The target is universal stress protein UspA from Micrococcaceae.

Target sequence: MAIILAAADSPAGHAARDFAVQEARRRDTDLVVFPVDGSEPDAAAFDYQRVSFERAAARSRDAVGDLVDLTNREDVEAVVVGVRRRSPAGKIFLGSSAQQIILESAVPVISVKPAPGH

Starting nanobody, numbered sequentially along the chain: QVQLVETGGGLVQPGGSLRLSCTASGFISDHDSLYWVRQAPGKGLEWLSGIRIGTGRLSYARSVKGRFTISRDNAKNTLYLQMNSLQPDDTAVYFCVKIDNGNDDEPTENYWGQGTQVTVSS

Co-folded model of the target and the binder:
Amino acid sequence: MAIILAAADSPAGHAARDFAVQEARRRDTDLVVFPVDGSEPDAAAFDYQRVSFERAAARSRDAVGDLVDLTNREDVEAVVVGVRRRSPAGKIFLGSSAQQIILESAVPVISVKPAPGH
Amino acid sequence: QVQLVETGGGLVQPGGSLRLSCTASGFISDHDSLYWVRQAPGKGLEWLSGIRIGTGRLSYARSVKGRFTISRDNAKNTLYLQMNSLQPDDTAVYFCVKIDNGNDDEPTENYWGQGTQVTVSS
């Protein structure tokens, strides 16, 4: 069994990463790290042995669509995605990646709020 | 500003087929997605299918995969939903929706048509 992290190099993405590691450990599952913003995930940030890294196809201009396709894999239980703020003190909102994942995912989506002050 | 108009709904027997059309007027960019969404009587909204304009990627909910086909005619600025093997549970108002996927730093903007009624009755 596996959970997917929609990885992004942002405060929301880092909060989602930290939650996803805890959740994968709690579930005793694989963690699939899938970047959606073109960033390169830092393997050292994942204190978990059952981590794998997957990414959009080299010619893909739609990393989120590729992640959504991955949610159809039979061993995938959930997707973890970060939600963003308008400003450091502002309200949270759904950007295009988070909304697409929530609507199109074949499995439950866990939305993670950014840390306070980010 | 875009305006969306759905057509092609109607009454059909179980096992039958319908093709819905959604004609868009106004600007559609490569960042946009077009969706089909339905609302059955007394129920919430259910996403069915989508196309990402810039890439042409198609997506389907598990409940309709294999029965429904989304397509687009760029020359007519028209989105289609071919619905086959219709069952009573497919009875709903069907909406065309445009999602403005500007970027992840801003809330998405959603534009809805008026909807078209599909009724599957034995």

All structures and outcomes here are computed predictions, not assay measurements.

## Mutant 1: I99H/N101S

With I99H/N101S, predicted binding goes down. In the starting binder's CDR3, I99 grazes target Q99 and N101 rests against target S96. The mutant has no reliable pose, so neither mutation can be singled out, and the starting design remains the current lead.

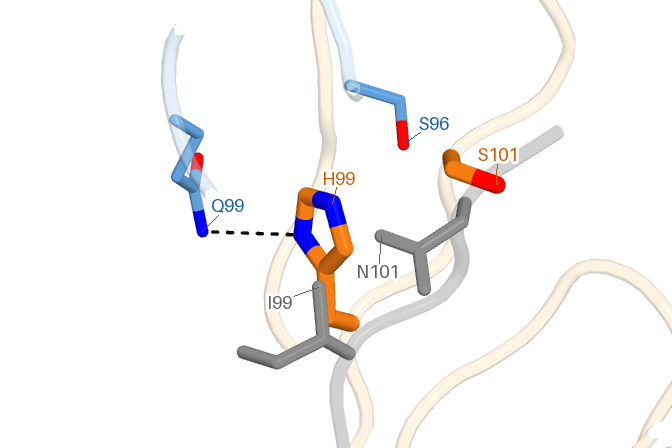
I99H/N101S near target S96 and Q99, with old side chains in gray, new ones in orange and target residues in blue. Dashes in these pictures mark polar contacts in a single prediction; some don't hold up in repeat predictions, and the text doesn't count them.

## Mutant 2: I99Y/E106D/T108S

The binder with I99Y/E106D/T108S is predicted to fall far short of the current lead. Of the original residues, T108 does the most, packing against target S96 and Q99 and hydrogen bonding to the latter. Losing its methyl group or crowding position 99 could hurt, but there is no trustworthy pose to check.

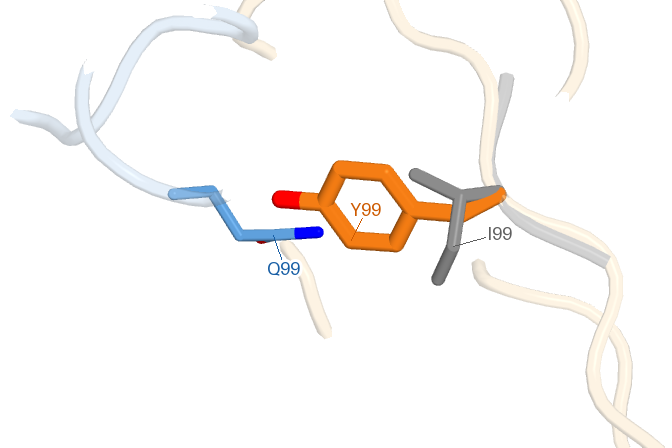
I99Y beside target Q99, with the mutant laid onto the earlier pose.

## Mutant 3: Y35H

Modelled affinity after Y35H is about the same as the current lead's. Y35 in CDR1 lies against target L103 and hydrogen bonds to target E104, while the smaller histidine only brushes them. The contacts don't explain why this costs so little. Tyrosine stays.

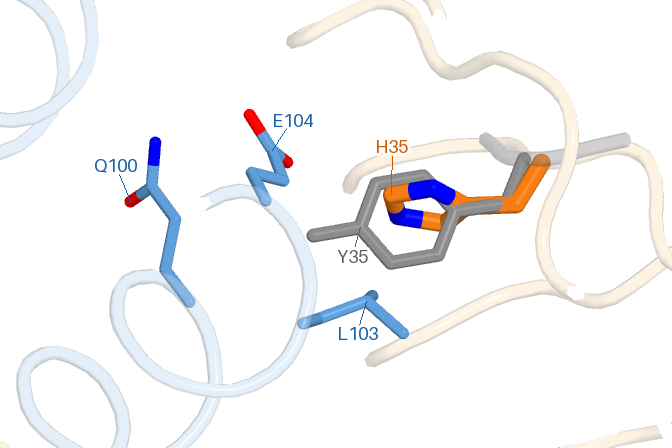
Y35H with target Q100, L103 and E104.

## Mutant 4: R52N/T55S

With R52N/T55S, predicted binding goes up. In CDR2, R52 forms a salt bridge with target D62 and a hydrogen bond to target Q100, and N52 gives up both. However, S55 settles against target R61, and CDR3 gains contacts with target G95, S96 and Q99. Smaller CDR2 side chains may let the whole binder seat better, though neither can be credited alone. Both mutations carry forward.

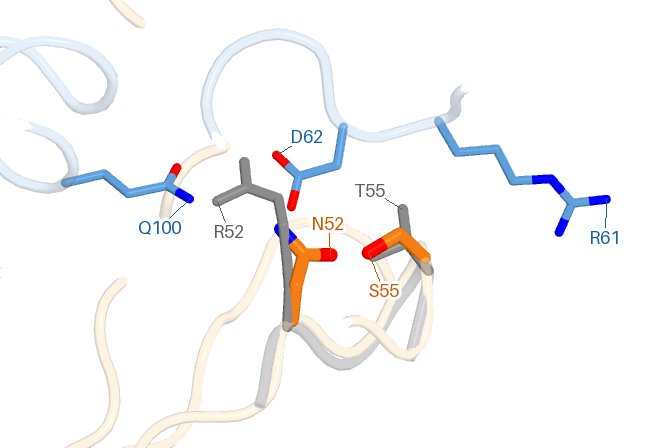
R52N/T55S with target R61, D62 and Q100.

## Mutant 5: I99V

The I99V binder is predicted to outbind the current lead, and replaces it. Valine is one carbon smaller and touches target Q99 less. Meanwhile, binder T108 trades its hydrogen bond to that glutamine for bonds to the backbone of target L94 and G95. The benefit is probably indirect, through how CDR3 settles.

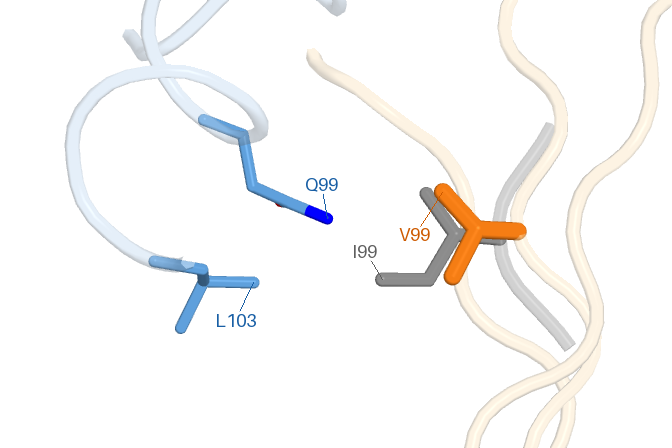
I99V with target Q99 and L103.

## Mutant 6: R57Y/S59H

Computed affinity following R57Y/S59H decreases sharply from the current lead. Binder R57 forms salt bridges with target D62, D66 and D69, whereas S59 only skims target E104. Tyrosine cannot offer that acidic patch a positive charge, which is the likeliest explanation, although the mutations come together and the mutant cannot be placed with confidence.

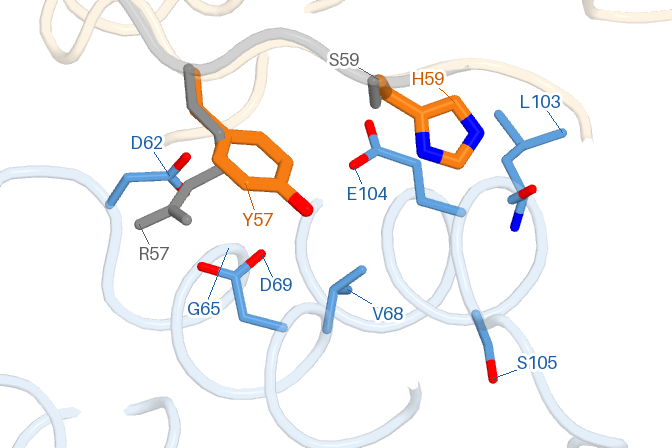
R57Y/S59H laid onto the earlier pose, near target D62, D69 and E104.

## Mutant 7: N103S

With N103S, predicted binding stays put. Binder N103 lightly touches target G95 and S96, and the serine makes a backbone-to-backbone hydrogen bond with S96. Such a bond needs no particular side chain, and it may be offset by the one binder R62 loses to target A106. The current lead keeps N103.

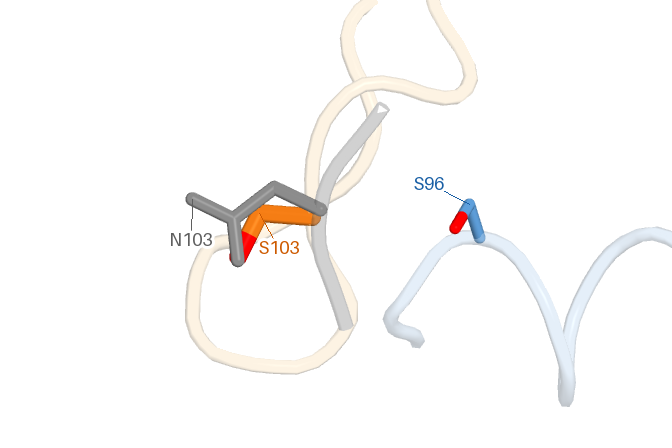
N103S beside target S96.

## Mutant 8: Y35S/G54S/S59D

The Y35S/G54S/S59D binder is expected to underperform the current lead. It adopts a different pose, in which none of the new residues keeps steady contact with the target. Serine may be too short to replace Y35 against target L103 and E104, and D59 could repel that glutamate.

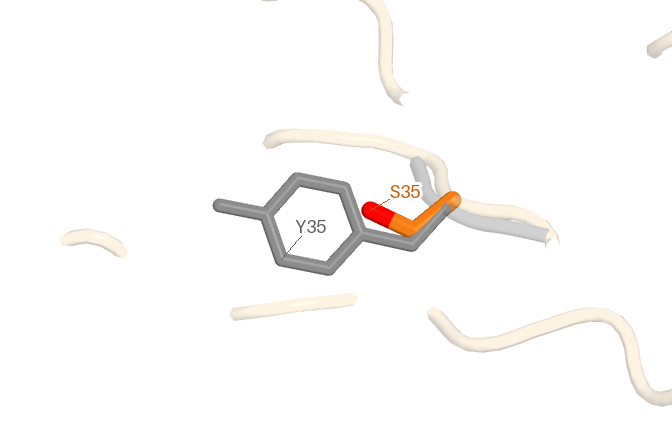
Y35S with the old binder laid onto the new pose, and no target residue near enough to draw.

## Mutant 9: G54L/V99I/T108V

Relative to the current lead, modelled affinity after G54L/V99I/T108V drops steeply. L54 gains packing against target R61, but V99I undoes an earlier improvement. V108 has threonine's shape without its hydroxyl, and the hydrogen bonds to the backbone of target L94, G95 and S96 disappear. Binder R57 also swaps its salt bridges with target D62 and D66 for one with E104. T108V is a plausible culprit, but it isn't tested alone.

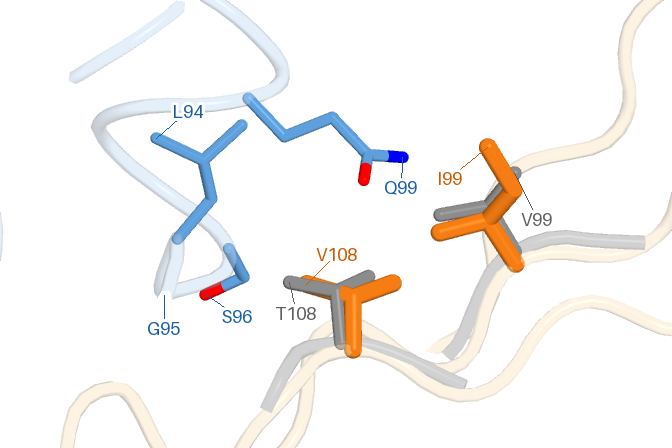
V99I/T108V with target L94, G95, S96 and Q99.

## Mutant 10: Y35Q/P107S

With Y35Q/P107S, predicted binding goes down a long way. In the current lead, P107 nestles against target R86 and F93, and Y35 against target L103. Replacing both rings with flexible polar residues may cost packing and loosen CDR3, though no dependable pose emerges to confirm it.

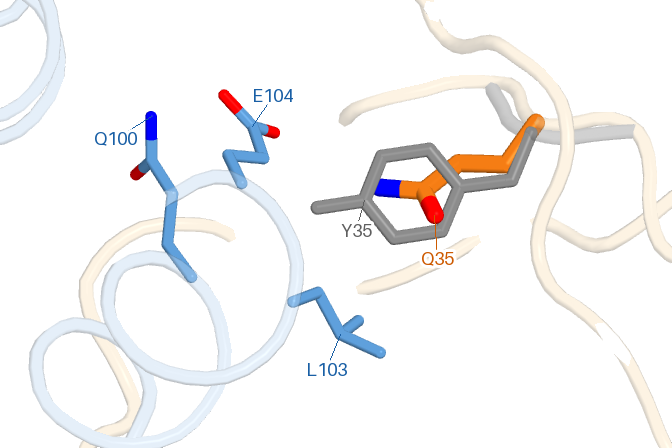
Y35Q overlaid on the earlier pose, with target Q100, L103 and E104.

## Mutant 11: D30K

The D30K binder is predicted to trail the current lead. D30 in CDR1 packs against target R61 and forms a salt bridge with it, while lysine finds no lasting contact. Reversing the charge probably turns an attraction into a repulsion.

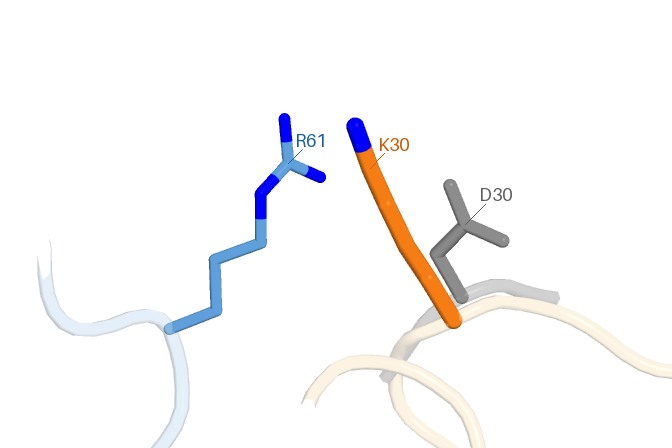
D30K beside target R61.

## Mutant 12: N101I

Computed affinity following N101I holds at about the current lead's level. Isoleucine packs against target S96, which the asparagine now only grazes. Elsewhere, binder S59 gains a hydrogen bond to target E104 and binder N52 loses its packing on target D62. These shifts may cancel out, and the mutation is not kept.

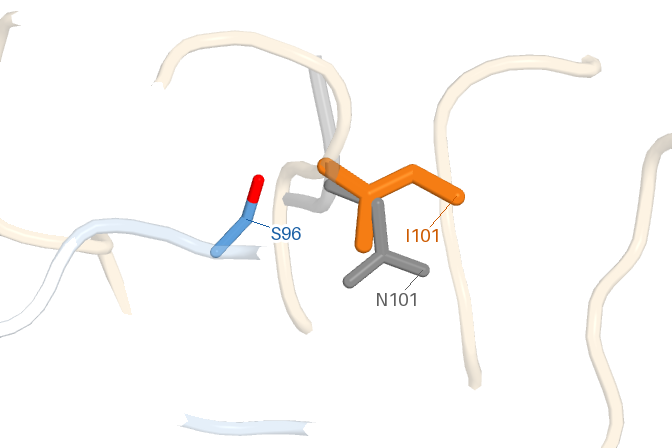
N101I beside target S96.

## Mutant 13: Y35F/N103E/E106D

With Y35F/N103E/E106D, predicted binding falls far below the current lead. Phenylalanine lacks the hydroxyl that Y35 offers target E104, and aspartate has less reach than E106, which now forms a salt bridge with target R86. N103E adds charge to an already acidic loop. Without a credible pose, any of them could be responsible.

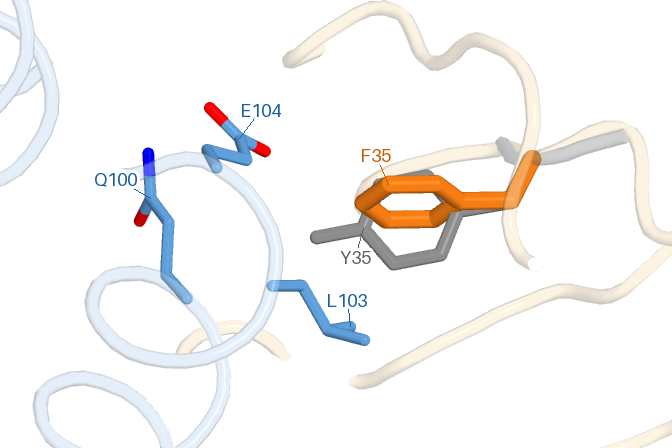
Y35F laid onto the earlier pose, with target Q100, L103 and E104.

## Mutant 14: H31N/G54L/S59N

The H31N/G54L/S59N binder is predicted to outbind the current lead, and all three mutations carry forward. Where S59 hardly reaches target E104, the longer N59 hydrogen bonds to both its side chain and its backbone. L54 packs against target R61, which glycine only brushes, although binder D30 loses its salt bridge there. Position 31 has no steady contact before or after, so the CDR2 pair probably supplies the gain.

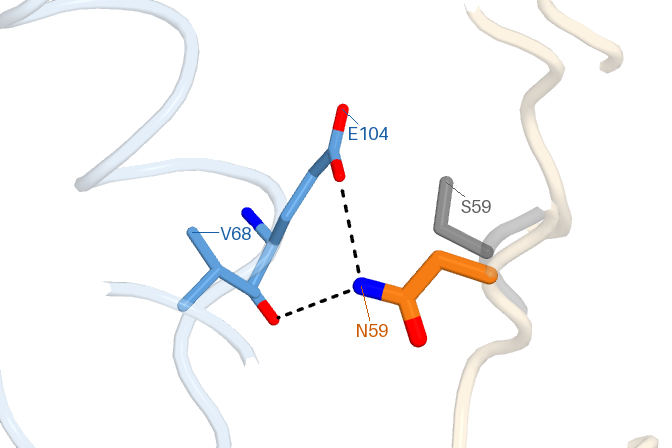
S59N with target V68 and E104.

## Mutant 15: G102T/N110L

Against the current lead, modelled affinity after G102T/N110L decreases greatly. The binder backbone at 102 and 103 loses its hydrogen bonds to target S96, and leucine cannot reproduce the one from N110 to target Q99. Glycine may permit a loop shape that branched threonine resists, but the two mutations' effects can't be separated.

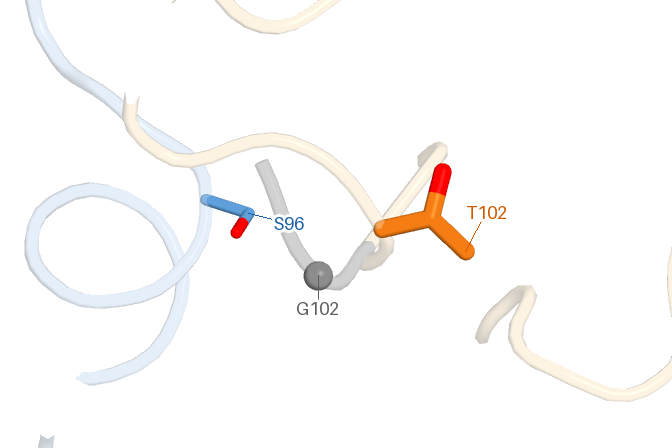
G102T beside target S96.

## Mutant 16: Y35D/D104T/E106L

With Y35D/D104T/E106L, predicted binding goes down heavily. In the current lead, D104 hydrogen bonds to the side chains and backbone of target S96 and S97, and E106 pairs with target R86. The mutant removes both carboxylates and puts a new one near target E104. Each change looks unfavorable, though the resulting pose is too uncertain to interpret.

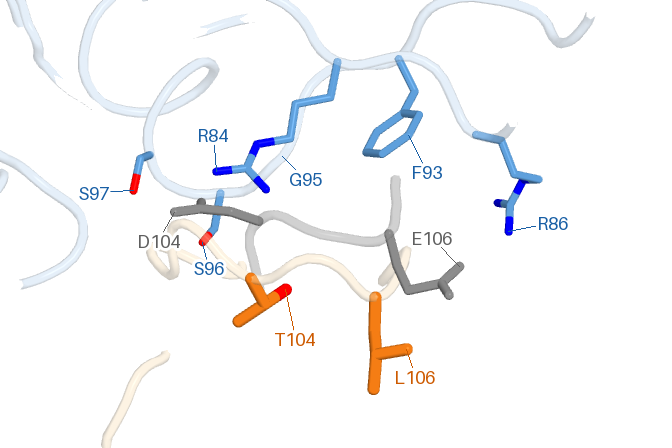
D104T/E106L overlaid on the earlier pose, near target R84, R86, S96 and S97.

## Mutant 17: L54G/N59S

The L54G/N59S binder is expected to underperform the current lead. S59 loses the hydrogen bonds to target E104, G54 trades packing on target R61 for a backbone hydrogen bond, and binder S55 lets go of target D62. The salt bridge from binder D30 returns, apparently without compensating. Since N31 is still present, this supports crediting L54 and N59 as a pair.

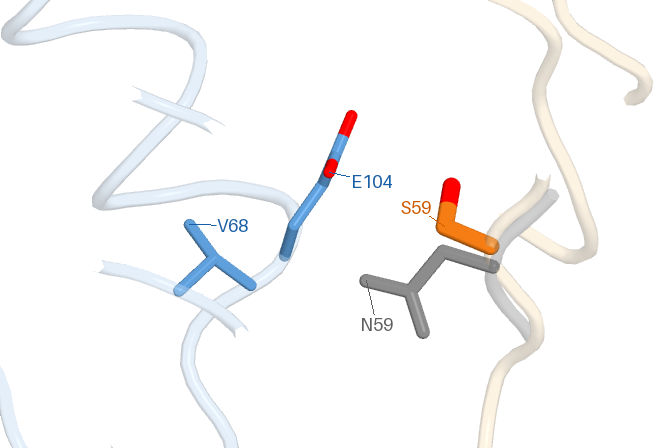
N59S with target V68 and E104.

## Mutant 18: Y35L/G102Q/E106F

Computed affinity following Y35L/G102Q/E106F is far lower than the current lead's. Leucine cannot hydrogen bond to target E104, phenylalanine cannot form a salt bridge with target R86, and glutamine may strain the loop beside target S96. No convincing pose is found, so these are inferences from the old contacts.

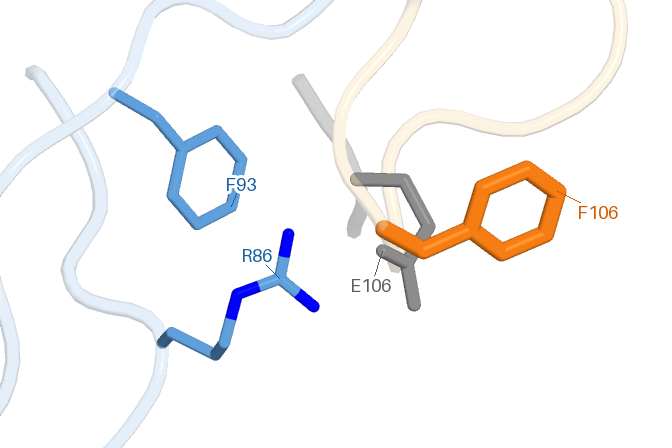
E106F laid onto the earlier pose, with target R86 and F93.

## The final design

The best design overall is mutant 14, which carries H31N/R52N/G54L/T55S/S59N/I99V. It is predicted to bind far better than the start, with moderate confidence in the modelled interface.

Final sequence: QVQLVETGGGLVQPGGSLRLSCTASGFISDNDSLYWVRQAPGKGLEWLSGINILSGRLNYARSVKGRFTISRDNAKNTLYLQMNSLQPDDTAVYFCVKVDNGNDDEPTENYWGQGTQVTVSS

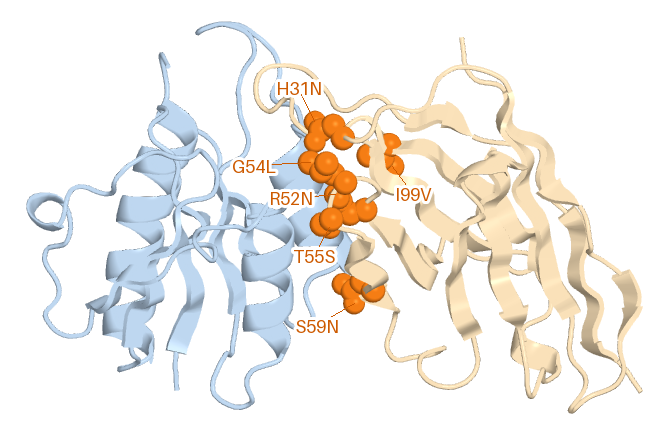
The final complex, with the target in pale blue, the binder in pale orange and side chains that differ from the start as orange spheres.

The predictions favor an acidic, hydrogen-bonding CDR3. Binder D104 engages target S96 and S97, D105 and E106 pair with target R84 and R86, and P107 rests on target R86 and F93. Glycine at 102, threonine at 108 and asparagine at 110 complete the network along target L94 to Q99. At binder position 99, valine is preferred to isoleucine, while 101 and 103 each tolerate the single mutation tried there.

In CDR2, the models favor arginine at 57 for target D62, D66 and D69. They also favor the compact N52 and S55 together, and leucine at 54 against target R61 combined with asparagine at 59 for target E104. The binder's aromatic Y35 and W47 cover target L103 and E104, with histidine an acceptable substitute at 35.

The predictions argue against putting lysine at binder position 30, removing the charge at 57, or stripping CDR3 of its polar contacts. Only the first of these is tested alone, so the other warnings rest on combined mutations.